# A nanobody against a Streptomycetaceae anti-sigma factor antagonist

A serine at the start of a helix is the landmark of this binding site, with the nanobody's CDR1 and CDR3 loops converging on it. It belongs to an anti-sigma factor antagonist from Streptomycetaceae. All structures and binding outcomes here come from prediction, and none has been measured.

Target sequence: MTTLPPPALRITVTRGARELTVDVAGDLDYDTVDHLVETVSEQLARHPEVRGVRLDFAELSWIDSVGLSALLMIHRRTRAVGGVLYLENRPALLERLLRQTGTLGHLTARPGRDEGATGANVT

Starting nanobody: QVQLQESGGGLVQAGGSLRLSCAASGSIFRFDIFTWYRQAPGKQREWVATMVGIVETLYASSVEGRFTLSRDNAKNTVYLQMNSLKPEDTAVYYCNLLRFGNDYWGQGTQVTVSS

Here is the predicted structure of the unmutated complex.
């Protein structure tokens, strides 16, 4: 067959004993977000022992408002099962989007650092 | 091209309430992200609140519990209800729309909270 272009979003899942690592490569937008959300949701449903979800963005090329909405959905679903979401290797475009929208604190909050919400409060 | 129009600002006594509106010139999509910022004279622009589509509403710690976001899709408008206003809330309030990676800004509406 011909040299088809690579998929706009490429997802690789690696599962450890209590962790899920998801490499997110390419574009996270309207056409691709469902694939990521469904992949993570299925892994969490099948593996209730998971306590950490690591999204690795080292090869993320693009993200827009739809992509950000998907990250918030993944965050909600991860926390609903007692897990913690980690956004690793964030490229500048993602860092800028998270800061401009005020979502960085919410998405990177850790349980046991005073709160489970924004991470702004220290008590 | 989307145009945003803020309204609802004004002068109010401390402890009072105002409702700001951010009206979009066209339909609001379910993935649109609306962000309110404010800027007081001589200060840096400050994030206030964000509505991420229909998924989440987030608030700066300085306004949480006092300010509430809502939307009316029939009117293509996002609202910021501001209760228990303090003099520190005095600023020009700006609405931003992020749609598919493009930013659109309103011109701002003045909120003045007197002691």
């Amino acid at each position: 067959m011909t040299t088809l272009p690579p998929p706009a979003l490429r997802i690789t899942v690696t599962r450890g004993a209590r962790e899920l690592t998801v490499d997110v490569a390419g574009d996270l937008d309207y056409d691709t977000v469902d694939h990521l959300v469904e992949t993570v949701s299925e892994q969490l449903a099948r593996h209730p022992e998971v306590r950490g979800v690591r999204l690795d963005f080292a090869e993320l090329s693009w993200i827009d408002s739809v992509g950000l909405s998907a990250l918030l959905m993944i965050h909600r679903r991860t926390r609903a099962v007692g897990g913690v979401l980690y956004l690793e290797n964030r490229p500048a475009l993602l860092e800028r989007l998270l800061r401009q929208t005020g979502t960085l604190g919410h998405l990177t909050a850790r349980p046991g650092r005073d709160e489970g919400a924004t991470g702004a409060n220290v008590t | 091209q989307v145009q945003l129009q803020e309204s609802g600002g004004g002068l109010v006594q401390a402890g009072g309430s105002l409702r700001l509106s951010c009206a979009a010139s066209g339909s609001i999509f379910r993935f649109d992200i609306f962000t309110w910022y404010r800027q007081a004279p001589g200060k840096q622009r400050e994030w206030v609140a964000t509505m991420v589509g229909i998924v989440e509403t987030l608030y700066a710690s300085s306004v949480e519990g006092r300010f509430t976001l809502s939307r009316d899709n029939a009117k293509n408008t996002v609202y910021l209800q501001m209760n228990s206003l303090k003099p520190e809330d005095t600023a020009v309030y700006y609405c931003n729309l992020l749609r598919f990676g493009n930013d659109y800004w309103g011109q701002g509406t003045q909120v003045t909270v007197s002691s």

Residues are numbered sequentially along each chain, without an antibody numbering scheme. The serine is the target's Ser65, and its helix continues through Val66, Leu68, Ser69, Leu72 and Arg76. A second target patch runs from Gln100 to His106. Each variant makes one change to the working design, the best nanobody so far, and is compared with it.

## CDR2 against the helices

The first change is Val52→His in CDR2, where valine rests against the target's Ser69 and Leu72. Our calculations indicate that it disfavors complex formation. Histidine keeps both contacts and adds a hydrogen bond to Ser69, but that bond probably cannot pay for fitting a larger, polar ring beside a leucine.

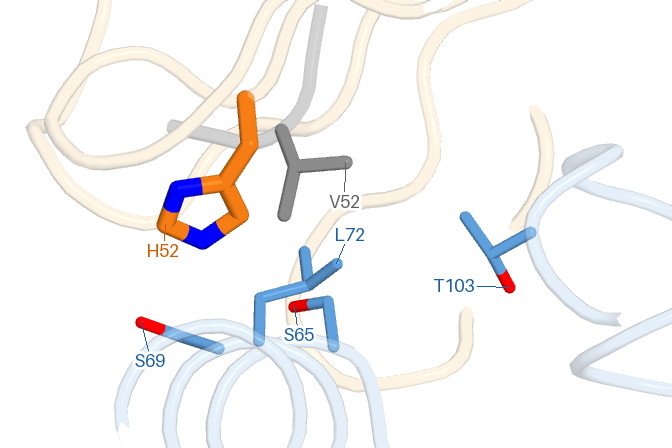
Val52→His near the target's Ser65, Ser69, Leu72 and Thr103, with the old side chain gray, the new one orange and target residues blue. Dashes in these pictures mark polar contacts in a single prediction; the text counts only contacts that most of the models share.

Leu58→Trp replaces a CDR2 leucine lying against the target's Thr103 and His106. Predicted recognition is far poorer than in the working design. Tryptophan also reaches the target's Leu72 and Ala120, and binder Thr57 gains a backbone hydrogen bond with target Asn121. However, binder Val55 loses its backbone bond to target Arg76, suggesting that the bulky ring unsettles the loop.

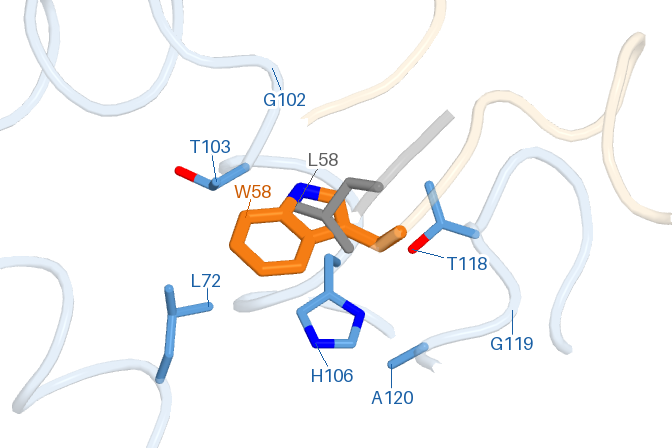
Leu58→Trp with the target's Leu72, Thr103, His106 and Ala120.

## Along the Ser65 helix

Phe100→Ile alters a CDR3 residue whose ring covers the target's Val66 and whose backbone hydrogen-bonds to Ser65. The variant looks like a worse binder in the model. The bond survives, but the Val66 contact goes, as do the links from binder Phe31 to target Tyr30 and from binder Val55 to target Arg76. Isoleucine is hydrophobic too, yet apparently lacks the ring's reach.

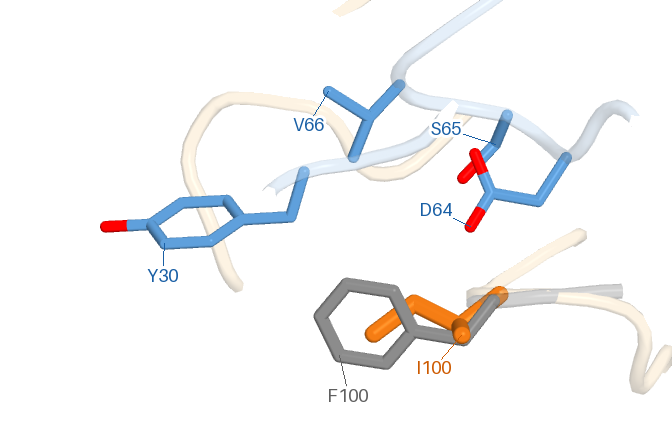
Phe100→Ile with the target's Tyr30, Asp64, Ser65 and Val66.

Val55→Glu falls in CDR2, where the valine's backbone bonds to the target's Arg76. Our calculations find it roughly neutral toward complex formation, and valine stays. Glutamate only grazes the target's Ser69, Met73 and Arg76, without that bond or a steady salt bridge. Opposite charges near each other do not guarantee a gain, perhaps because water competes for both.

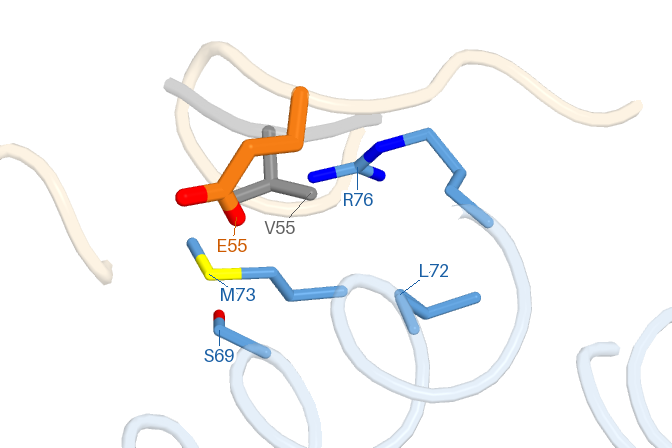
Val55→Glu with the target's Ser69, Leu72, Met73 and Arg76.

Phe31→Glu replaces a CDR1 ring that meets the target's Tyr30 and Val66, while its backbone bonds to Ser65. Recognition is predicted to be poorer. Only the backbone bond remains at this position, and the nanobody shifts. Its Val52 gains target Leu68, but its Ile33, Val55 and Leu98 lose their holds on Leu68, Arg76 and Ser65, respectively. A charged group is probably a poor cover for this hydrophobic patch.

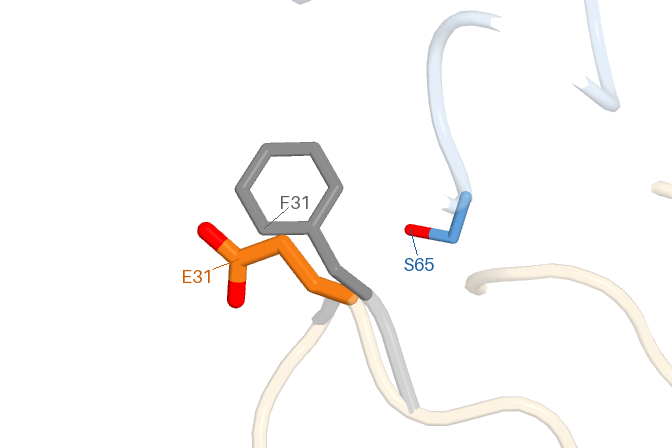
Phe31→Glu near the target's Ser65, with the old binder laid onto the new pose.

Leu98→Phe enlarges a CDR3 side chain that sits against the target's Ser65. This variant looks like a far worse predicted binder. The ring keeps Ser65 and adds the target's Asp64 and Leu97, so the contacts alone do not explain the drop. It may crowd a space that leucine fills comfortably.

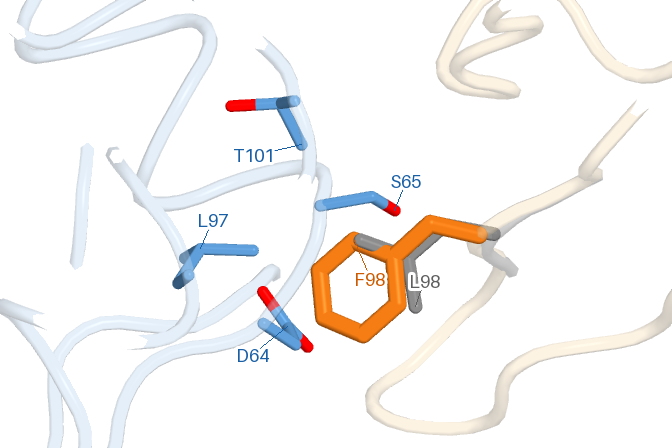
Leu98→Phe with the target's Asp64, Ser65, Leu97 and Thr101.

## CDR1 and the Thr101 patch

Arg30→Ser changes a CDR1 residue with no lasting target contact. Our calculations indicate that it disfavors the complex. Serine makes no lasting contact either, so any cause is likely indirect, such as altered loop shape or charge.

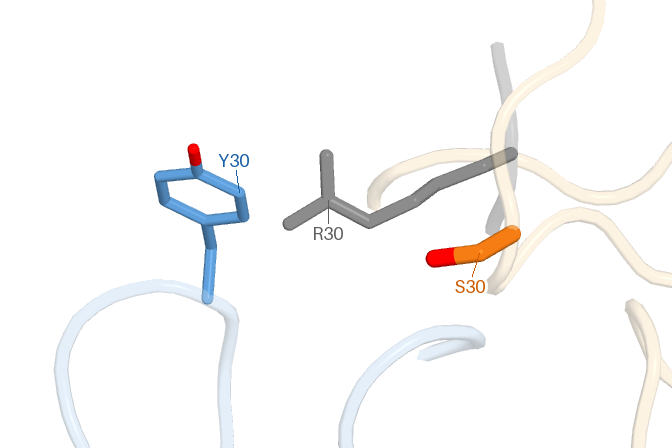
Arg30→Ser near the target's Tyr30.

Ile33→Val removes one carbon from a CDR1 side chain touching the target's Ser65 and Leu68. Predicted recognition improves, and this variant becomes the working design. Valine keeps Ser65 and trades Leu68 for the target's Thr101, while binder Phe31 gains target Ser69 and binder Val52 takes up Leu68. The smaller side chain plausibly lets its neighbors settle closer to the helix.

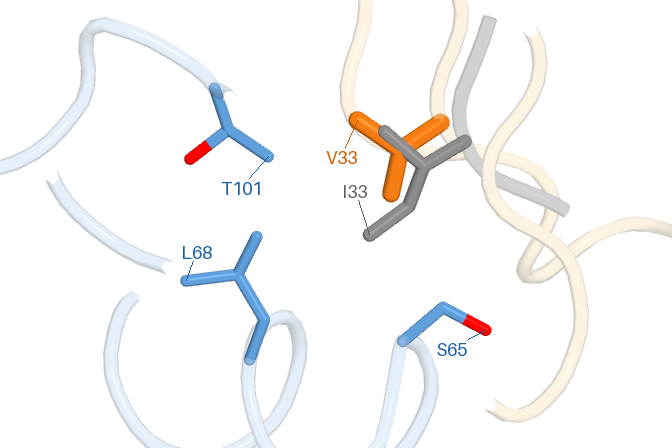
Ile33→Val with the target's Ser65, Leu68 and Thr101.

Thr35→Gln lengthens a CDR1 residue that only brushes the target's Gln100 and Thr101. In the model, the variant looks like a much worse binder. Glutamine and binder Trp47 now both press against Thr101, but binder Val33 loses that residue and binder Leu98 loses target Ser65. The longer side chain seems to wedge in at its neighbors' expense.

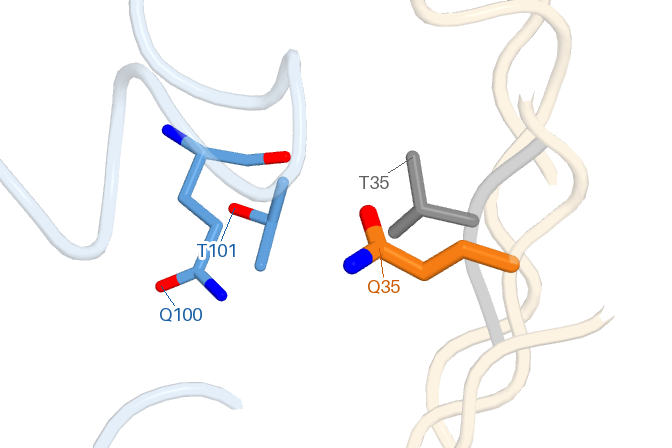
Thr35→Gln with the target's Gln100 and Thr101.

## The rim and the hydroxyl groups

Ile54→Tyr sits in CDR2, where isoleucine has no stable contact with the target. Our calculations indicate that it favors complex formation, so the working design now carries both Val33 and Tyr54. Tyrosine forms no stable contact either. An effect on loop conformation is possible, but the contacts offer no explanation.

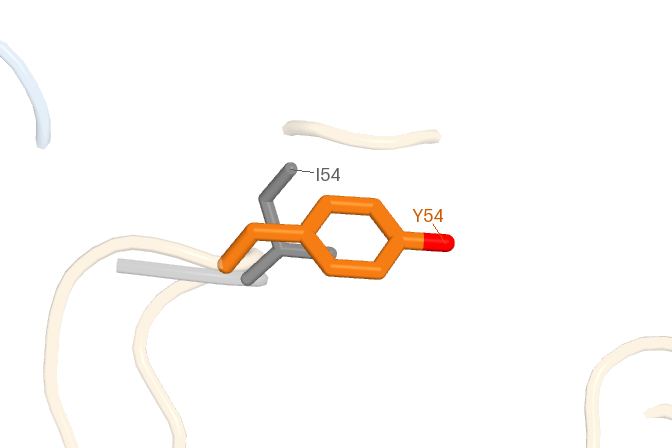
Ile54→Tyr, with no target residue close enough to be drawn.

Phe31→Tyr adds a hydroxyl to the ring that now lies over the target's Tyr30, Val66 and Ser69, with its backbone bonded to Ser65. Predicted recognition is about equal to that of the working design, which keeps phenylalanine. All these contacts persist. Taken with the glutamate variant, this suggests that the aromatic ring is what matters.

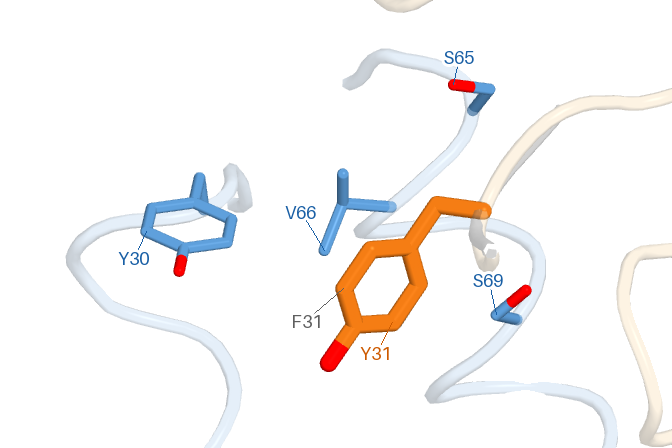
Phe31→Tyr with the target's Tyr30, Ser65, Val66 and Ser69.

Thr50→Ser trims a CDR2 residue that leans on the target's Thr101 and hydrogen-bonds to its backbone. The variant looks like neither a better nor a worse predicted binder, and threonine stays. Serine retains the bond but not the packing, while binder Val33 and Val52 lose target Ser65 and Ser69, respectively. The hydroxyl appears more important than the methyl group.

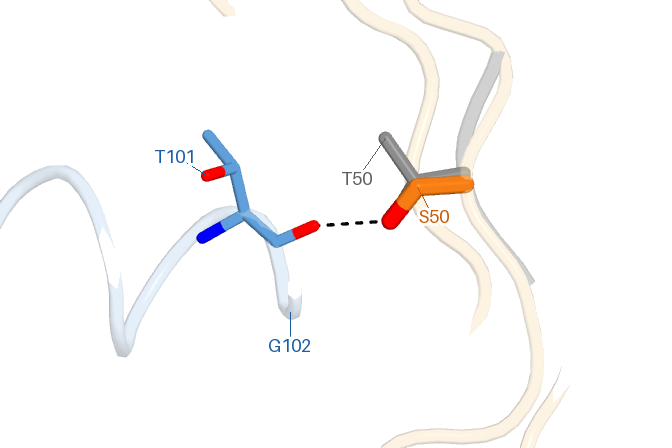
Thr50→Ser with the target's Thr101 and Gly102.

## Loop shape and fit around the helix

Phe100→Ser removes the CDR3 ring from the target's Val66, at a position whose backbone now bonds to Ser65, including to its backbone. Our calculations indicate that this strongly disfavors the complex. A bond to Ser65 remains, but the backbone-to-backbone bond and Val66 contact disappear, and binder Leu98's new contact with target Leu97 does not compensate. Serine's larger penalty than isoleucine's fits a need for broad hydrophobic cover.

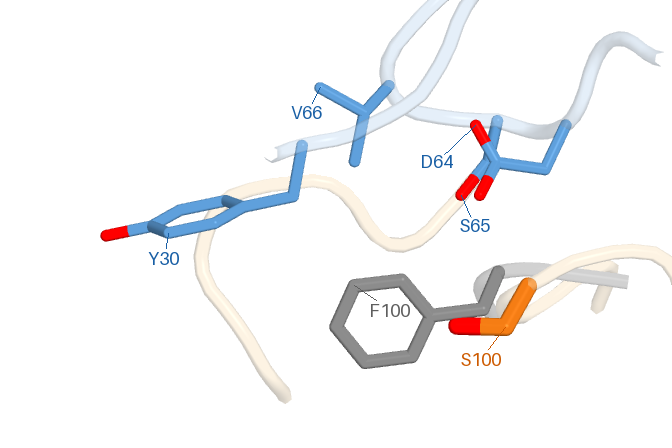
Phe100→Ser with the target's Tyr30, Asp64, Ser65 and Val66.

Gly53→Pro changes a CDR2 residue that has no persistent target contact. Recognition is modelled as poorer. Proline also stays clear of the target, but binder Val52 loses target Leu68 and Ser69, and binder Val33 loses Ser65. Proline restricts the backbone, probably denying the loop a shape that glycine allows.

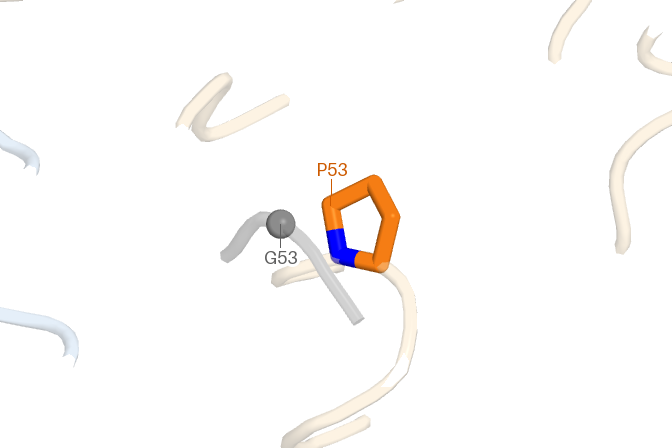
Gly53→Pro, with no target residue near enough to be drawn.

Val52→Leu adds one carbon to the side chain now nestled among the target's Leu68, Ser69 and Leu72. The variant looks like a far worse binder in the prediction. Leucine swaps Ser69 for target Thr103, and binder Leu58 reaches target Ala120, but binder Val33 loses Ser65 and binder Val55 loses its bond to Arg76. Since polar histidine and nonpolar leucine both do worse, size and shape seem to be the constraint.

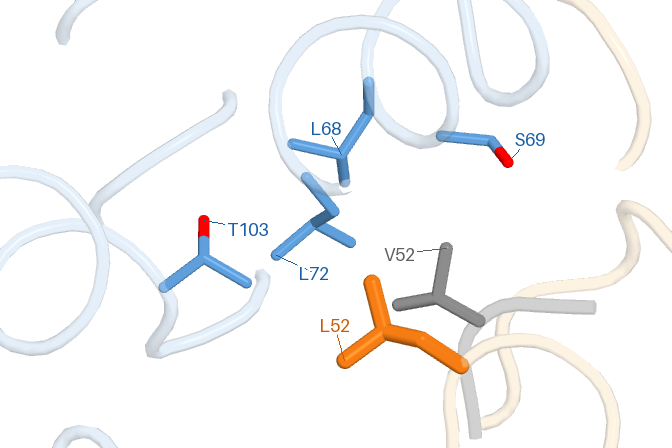
Val52→Leu with the target's Leu68, Ser69, Leu72 and Thr103.

Arg99→Phe replaces a CDR3 residue that just skims the target's Ser65. Our calculations indicate that it disfavors complex formation. The ring likewise only skims Ser65, and binder Val52 loses target Leu68. The contacts say little about why, though a hydrophobic ring with nothing to cover has little to offer.

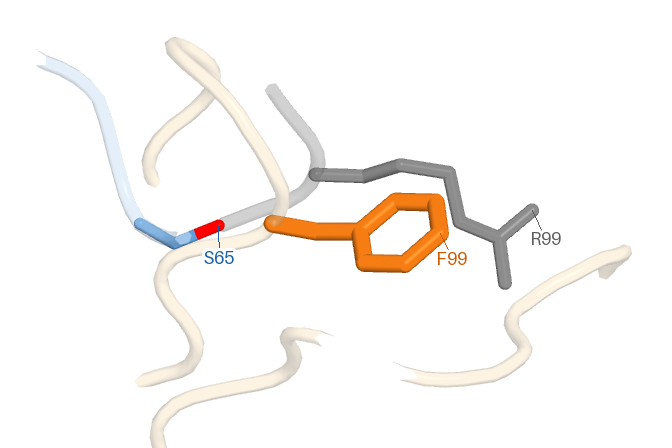
Arg99→Phe near the target's Ser65.

## The complex as a whole

The best design overall carries Ile33→Val and Ile54→Tyr. It is predicted to bind far better than the starting nanobody, and its interface is modelled with confidence.

Final nanobody: QVQLQESGGGLVQAGGSLRLSCAASGSIFRFDVFTWYRQAPGKQREWVATMVGYVETLYASSVEGRFTLSRDNAKNTVYLQMNSLKPEDTAVYYCNLLRFGNDYWGQGTQVTVSS

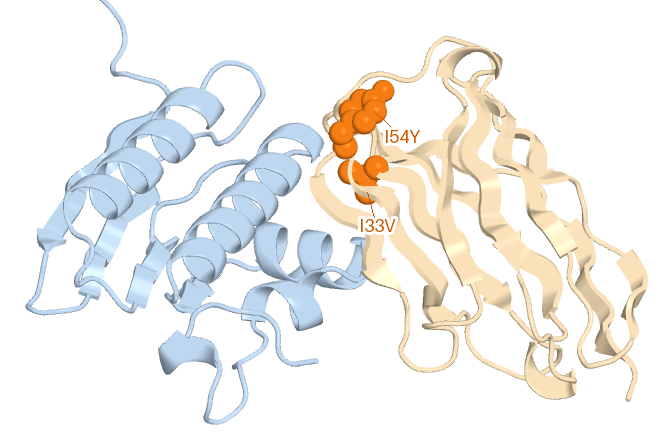
The final complex, with the target pale blue, the binder pale orange and the side chains that differ from the start as orange spheres.

## What this target wants from a binder

The predictions favor aromatic rings at binder positions 31 (phenylalanine or tyrosine) and 100 (phenylalanine), covering the target's Val66 while their backbones bond to Ser65. Along that helix they favor modest aliphatic side chains: valine at binder positions 33 and 52, and leucine at 98.

At the second patch, they favor binder Leu58 against target Thr103 and His106, a small hydroxyl side chain at position 50 bonding to target Thr101's backbone, and compact Thr35. In the final model, binder Tyr37 also bonds to target Gln100's backbone, Trp47 rests on target Gly102, and Glu56 forms a salt bridge with target Arg76, although none of these binder positions was varied.

Away from direct contact, the predictions favor the binder's Tyr54, Gly53, Arg30 and Arg99 over the alternatives tried. They argue against glutamate at 31, loss of the ring at 100, proline at 53 and, especially, extra bulk at 35, 52, 58 or 98, where new contacts come with weaker predicted binding.